Designing a minibinder against hemerythrin

Our target is a hemerythrin from Gammaproteobacteria, a member of a family of helical proteins known for carrying oxygen at a two-iron center. The site is a stretch of helical surface with an adjoining loop, where charged and polar side chains surround several nonpolar ones.

Here is the target sequence, which may be one domain of the protein: MPLITWSKDLSVGIESIDQQHKELISIINTLNDAMSLEDPRDIFRKSFTDLTQYTKKHFAYEEELFEKYGYQENIEHKRQHDELIVQLNELKDKFDHYQMDMTEQVMQFLKDWLTYHIQKSDKDYSQFLISCGAK

And here is our starting binder, 94 residues long: SLERDRKMREITNQILDIVGRGSKKGGLRKLKKSGKDSKEIKESLSEYAENMSDTFDDFRKAWLERDLDGMEASLEEFKELFKDYQEIIKEIKQ

Co-folded model of the target and the binder:
Amino acid sequence: MPLITWSKDLSVGIESIDQQHKELISIINTLNDAMSLEDPRDIFRKSFTDLTQYTKKHFAYEEELFEKYGYQENIEHKRQHDELIVQLNELKDKFDHYQMDMTEQVMQFLKDWLTYHIQKSDKDYSQFLISCGAK
Amino acid sequence: SLERDRKMREITNQILDIVGRGSKKGGLRKLKKSGKDSKEIKESLSEYAENMSDTFDDFRKAWLERDLDGMEASLEEFKELFKDYQEIIKEIKQ
Repeated sequence: MPLITWSKDLSVGIESIDQQHKELISIINTLNDAMSLEDPRDIFRKSFTDLTQYTKKHFAYEEELFEKYGYQENIEHKRQHDELIVQLNELKDKFDHYQMDMTEQVMQFLKDWLTYHIQKSDKDYSQFLISCGAK
Repeated sequence: SLERDRKMREITNQILDIVGRGSKKGGLRKLKKSGKDSKEIKESLSEYAENMSDTFDDFRKAWLERDLDGMEASLEEFKELFKDYQEIIKEIKQ
């Protein structure tokens, strides 16, 4: 059973955003699956790098949509995006520079980190962007 | 606020550092490397891990609710638990 299973509850009603959320989920699930491997270090480093790079790309895409359609809360959502990026980069930095085990707790935090973004922050804008025709 | 967000991030970083450095798997690996076969140490690591899991559930709830006070309380508990872990590791190395 993957750490995060896609469900209707995770959809924000915009296919382009849902597909990017699915990619983020896939990266986190790959990272979690690697915990069972005998020598997972290279996969951990690659997956964590993929996660940070794709998160930046994904948030930039959402922010581009906010600007394109004039979403009124765009400044506050960008601030929330920036905070989540800082949190993720600090966690990656600990992994890269500390001999820290990837633990069930760390993976649970990454799950919560992503699902918080998806469910609370992203759903705030979905009705507006859908009304503007975002697909 | 920015100061509140920074505080919550700092607390989160400290908690994740503790849980990543003080794992049962890491403790069992050190025990195996030591050559010791100690039921007491294995039981201590299991009890520690259970307490860590319970405290982490409290932290997760506080984090999702953006409850700074709850997060601070969890950090203090993790610091005490990490002292327990360090004593177990010290016992392995004796």

Every structure and every change in binding that we discuss is computed by a model that assesses predicted interfaces, and none is measured.

At the outset, the binder's first helix runs along target Glu83, Gln87, Glu90 and Leu91 toward the loop around Asp101. Its third helix lies against the target from Gln105 to Tyr116. All mutations are in the binder, and each candidate is made from the current lead and compared with it.

We begin with Trp63→Lys, which is predicted to be neutral. In the third helix, the tryptophan rests against target Phe109, Asp112, Trp113 and Tyr116, whereas lysine only grazes Gln87 and Phe109. The contacts do not explain why giving up so much aromatic packing costs so little. The starting design remains the current lead.

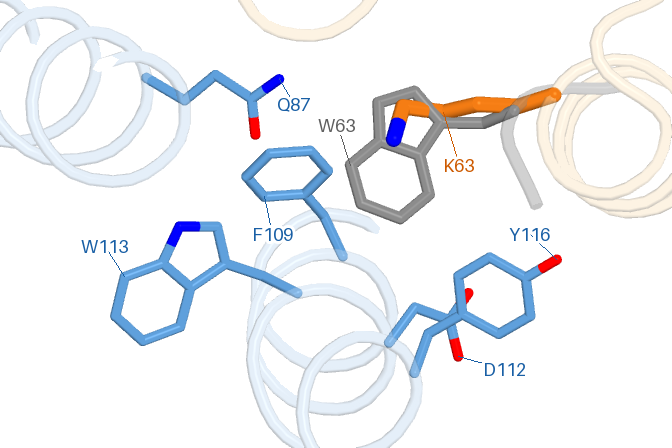
Trp63→Lys near target Gln87, Phe109, Asp112, Trp113 and Tyr116, with the old side chain in gray, the new one in orange and target residues in blue. The close-ups each come from a single predicted structure, whose polar contacts are dashed; the text goes by what most predictions agree on, which may be fewer bonds.

With Ser53→Asn, also in the third helix, predicted affinity is essentially unchanged. Serine hardly reaches target Gln105, and the longer asparagine forms a hydrogen bond with it. That bond may simply replace one made with water. We leave this mutation behind.

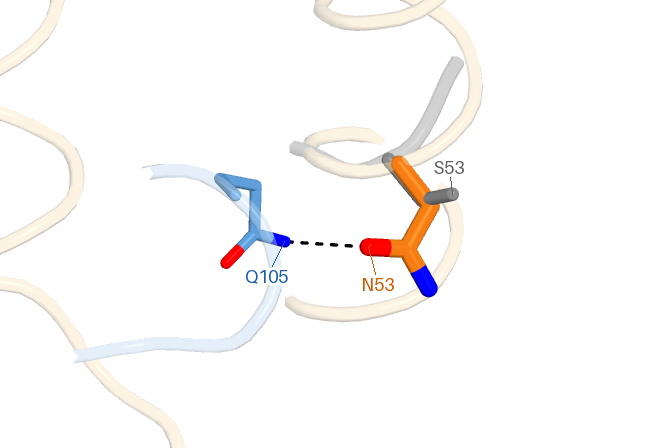
Ser53→Asn beside target Gln105.

Gly20→Thr is predicted to strengthen binding. This glycine, in the first helix, makes a backbone hydrogen bond with target Asp101. Threonine instead lays a side chain against Met100 and Asp101, so the gain plausibly comes from filling space beside the target loop. This candidate becomes the current lead.

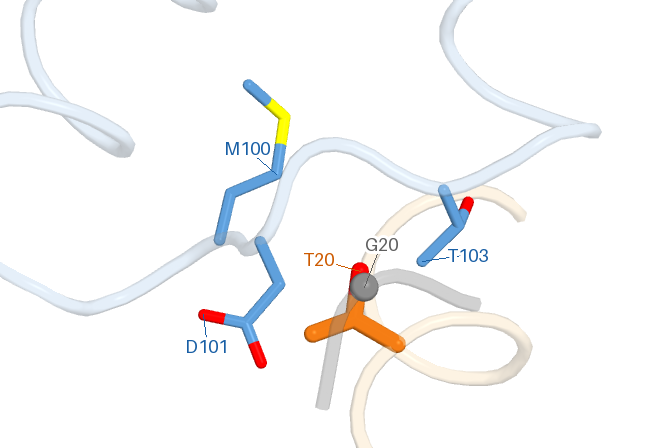
Gly20→Thr with target Met100, Asp101 and Thr103.

Next is Phe56→His, and predicted affinity falls sharply. Phenylalanine in the third helix leans on target Gln105. Histidine sits against Gln108 and Phe109 and hydrogen-bonds to Asp112, while the whole binder shifts and its Arg9 loses contact with target Val86. The smaller, more polar ring apparently cannot hold the original arrangement, so Phe56 stays.

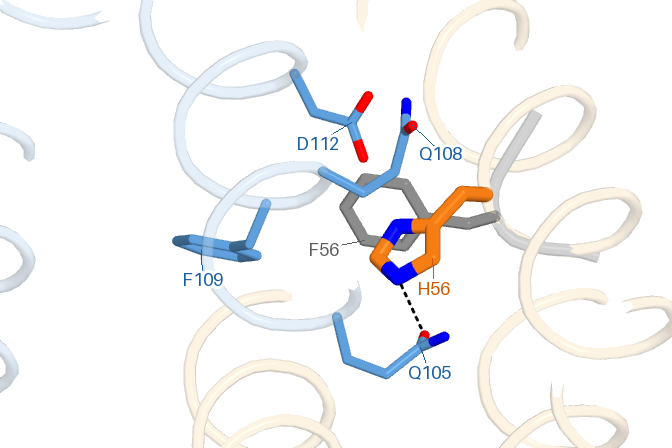
Phe56→His with target Gln105, Gln108, Phe109 and Asp112, the old binder laid onto the new pose.

The pair Arg9→Lys + Leu64→Gln is predicted to be strongly deleterious. From the first helix, Arg9 forms salt bridges with target Glu83 and Glu90 and lies along Val86 and Gln87. Lysine keeps the charge but only the Val86 contact. In the third helix, Gln64 hydrogen-bonds to target Asp112, which leucine simply touched. The lost salt bridges are a plausible cause, but we cannot separate the two mutations, and neither is kept.

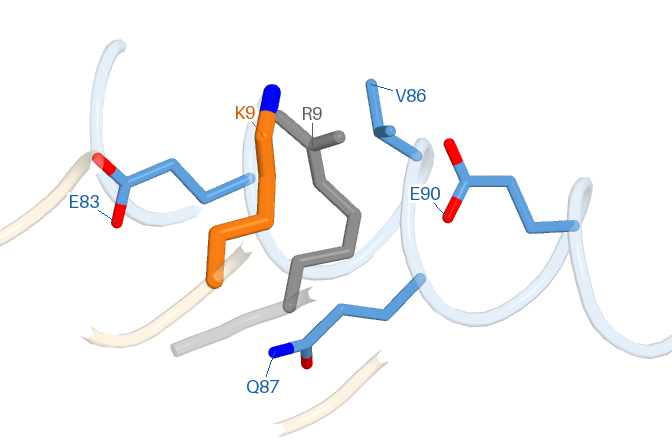
Arg9→Lys with target Glu83, Val86, Gln87 and Glu90.

Leu64→Phe performs about as well as the current lead in silico. The side chain moves from target Asp112 to Thr115 and Tyr116. These look like suitable neighbors for an aromatic ring, but the exchange brings no clear advantage, and the current lead stands.

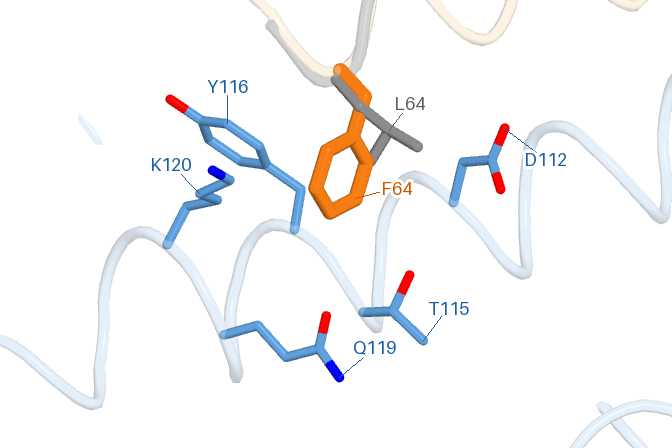
Leu64→Phe among target Asp112, Thr115, Tyr116, Gln119 and Lys120.

For Val19→Phe, in the first helix, predicted affinity is higher. Both side chains touch target Gln105, but now binder Leu16 reaches Gln105 too, and Thr20 hydrogen-bonds to the backbone of target Asp101. Farther away, binder Leu2 loses contact with target Arg79. The larger ring may seat this part of the helix more snugly. We carry Phe19 forward with Thr20.

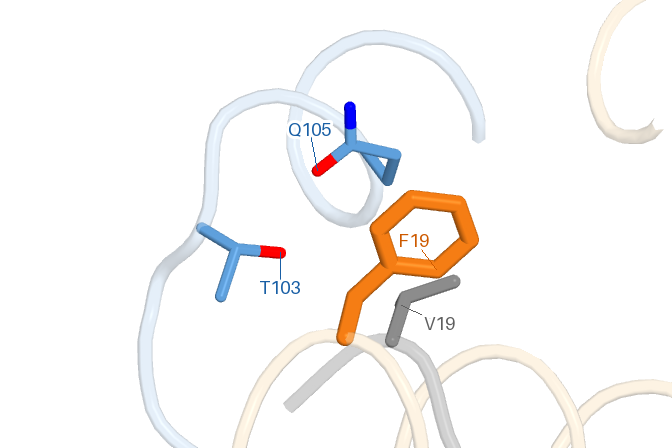
Val19→Phe next to target Thr103 and Gln105.

Arg60→Leu leaves predicted affinity about where it was. The arginine, in the third helix, hydrogen-bonds to target Gln108 and forms a salt bridge with Asp112. Leucine gives these up and settles against Phe109, so nonpolar contact may make up for the lost polar ones. The current lead keeps its arginine.

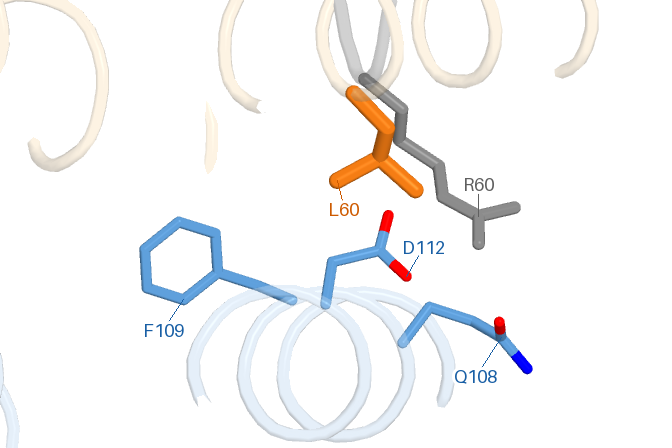
Arg60→Leu with target Gln108, Phe109 and Asp112.

Arg9→Tyr is predicted to weaken binding severely. Tyrosine touches target Val86 and hydrogen-bonds to Glu90, but a neutral ring cannot replace the salt bridges to Glu83 and Glu90. Binder Asn13 also loses its hydrogen bonds to target Gln87 and Glu90, and new contacts elsewhere evidently do not compensate. This single mutation shows that position 9 is sensitive in its own right, and we discard it.

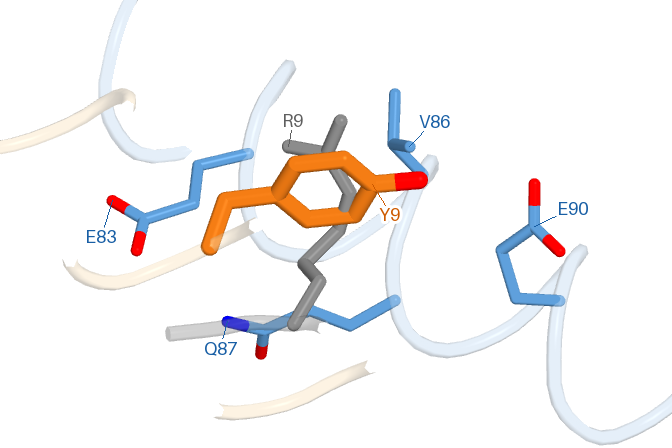
Arg9→Tyr facing target Glu83, Val86, Gln87 and Glu90.

The combination Asp17→Ser + Leu64→Phe outperforms the current lead in silico. In the first helix, Asp17 only brushes target Gln99, and serine makes similarly faint contact with Lys94, Gln99 and Met100. Phe64 again trades target Asp112 for Thr115 and Tyr116. Leu64→Phe alone was neutral, which hints at a role for the serine, perhaps through removing a charge near an acidic surface. But that test came before Phe19, and Ser17 is not tested alone, so the credit stays with the pair. Both join the current lead.

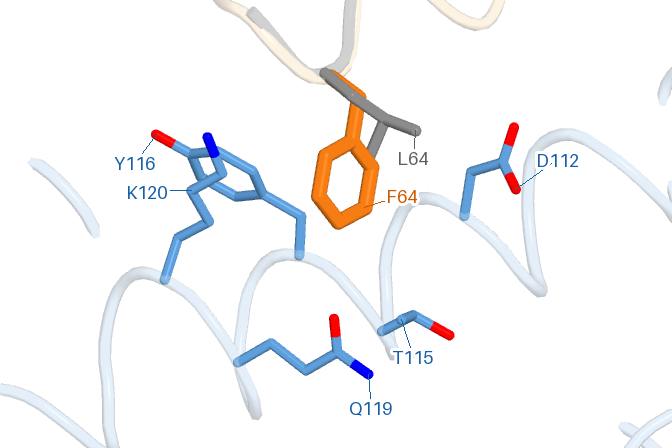
Leu64→Phe with target Asp112, Thr115, Tyr116, Gln119 and Lys120.

With Phe56→Leu, predicted affinity is much lower. Phenylalanine lies against target Gln105 and Gln108, while leucine finds no lasting contact and the binder adopts a different pose. Being nonpolar is apparently not enough here, and the ring's size and flat shape probably matter. We retain Phe56.

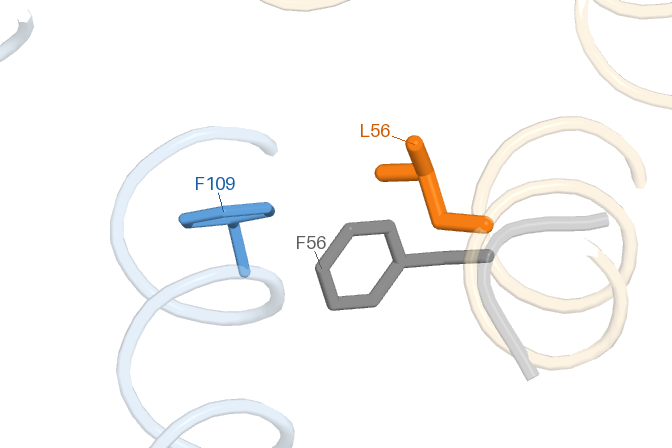
Phe56→Leu near target Phe109, with the old binder laid onto the new pose.

Arg9→Glu is predicted to be deleterious. Glutamate still touches target Val86 and Gln87, but it loses the salt bridges and brings negative charge near Glu83 and Glu90. Binder Arg66 picks up a salt bridge with target Glu83. The penalty is milder than with tyrosine, so charge alone cannot account for this position. The mutation is dropped.

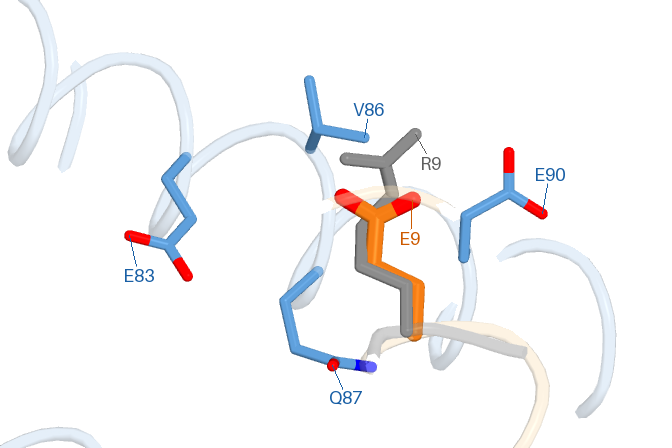
Arg9→Glu with target Glu83, Val86, Gln87 and Glu90.

Arg4→Ser makes no real difference to predicted binding. Neither side chain has a persistent contact with the target from this spot early in the first helix, which fits the result. The current lead is unchanged.

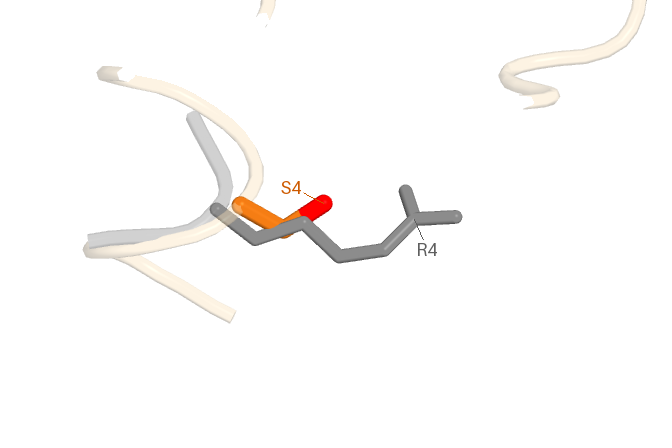
Arg4→Ser, with no target residue close enough to be drawn.

Arg9→Ile + Arg60→Tyr underperforms by a wide margin in silico. Isoleucine touches target Glu83, Val86 and Gln87 without forming salt bridges, and Tyr60 rests against target Asp112 where arginine paired with its charge. Binder Arg66 again reaches target Glu83, yet that does not rescue the candidate. Earlier results make position 9 the likelier culprit, although neither mutation is isolated. We keep both arginines.

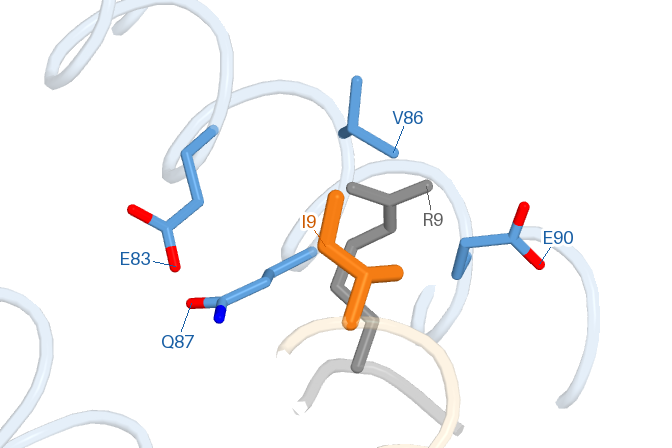
Arg9→Ile with target Glu83, Val86, Gln87 and Glu90.

Asn13→Gly, in the first helix, is predicted to be neutral. Asparagine hydrogen-bonds to target Gln87 and Glu90 and touches Lys94, while glycine merely skims Leu91 and Lys94. Binder Arg9 gains packing against target Glu90, which may offset the loss, or those hydrogen bonds may contribute little. Asn13 stays in the current lead.

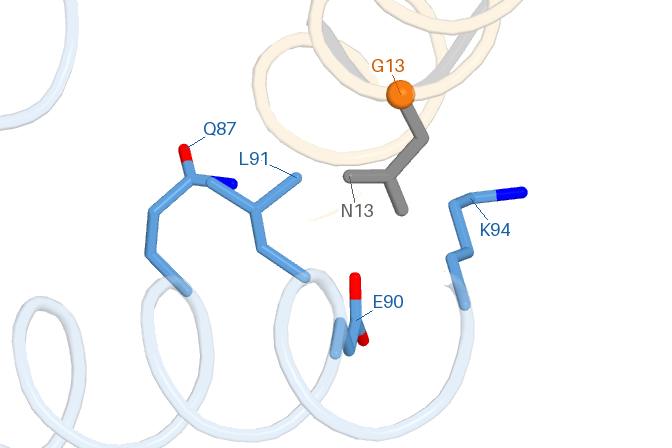
Asn13→Gly with target Gln87, Glu90, Leu91 and Lys94.

For Phe56→Ser, predicted affinity falls steeply. Serine scarcely reaches target Gln105 and loses Gln108. The first helix is affected too, as binder Thr12 and Asn13 lose their contacts with target Gln87, and Leu16 its contact with Gln105. Together with histidine and leucine, this suggests that the phenylalanine helps position both helices. We do not keep the serine.

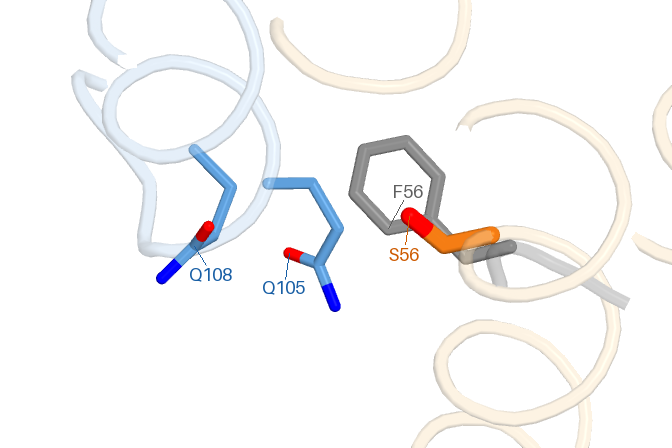
Phe56→Ser beside target Gln105 and Gln108.

The best design overall therefore carries Asp17→Ser + Val19→Phe + Gly20→Thr + Leu64→Phe. It far outperforms the starting binder in silico, and its interface is predicted with confidence, though real binding remains untested.

Here is its sequence: SLERDRKMREITNQILSIFTRGSKKGGLRKLKKSGKDSKEIKESLSEYAENMSDTFDDFRKAWFERDLDGMEASLEEFKELFKDYQEIIKEIKQ

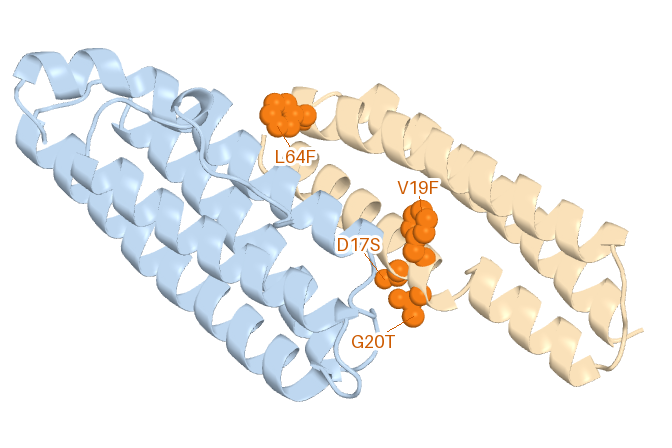
The whole final complex, with the target in pale blue, the binder in pale orange and the side chains that differ from the start as orange spheres.

So what does this target want from a binder? The predictions favor arginine at binder position 9, spanning target Glu83 and Glu90, and phenylalanine at position 56, against target Gln105 and Gln108. Every candidate that replaces either has lower predicted affinity. They also favor a bulky aromatic at position 19 beside target Gln105, threonine at position 20 against the Asp101 loop, and Ser17 together with Phe64, whose ring meets target Thr115 and Tyr116.

Binder Thr12, Leu16 and Trp63 cover the nonpolar patch around target Phe109, although the first two are never varied and Trp63 tolerates lysine. Positions 4, 13, 53 and 60 each accept a substitution with little predicted effect. What the predictions warn against is losing the paired salt bridges of Arg9, putting a smaller or more polar side chain in place of Phe56, and assuming that an extra hydrogen bond will by itself improve a design.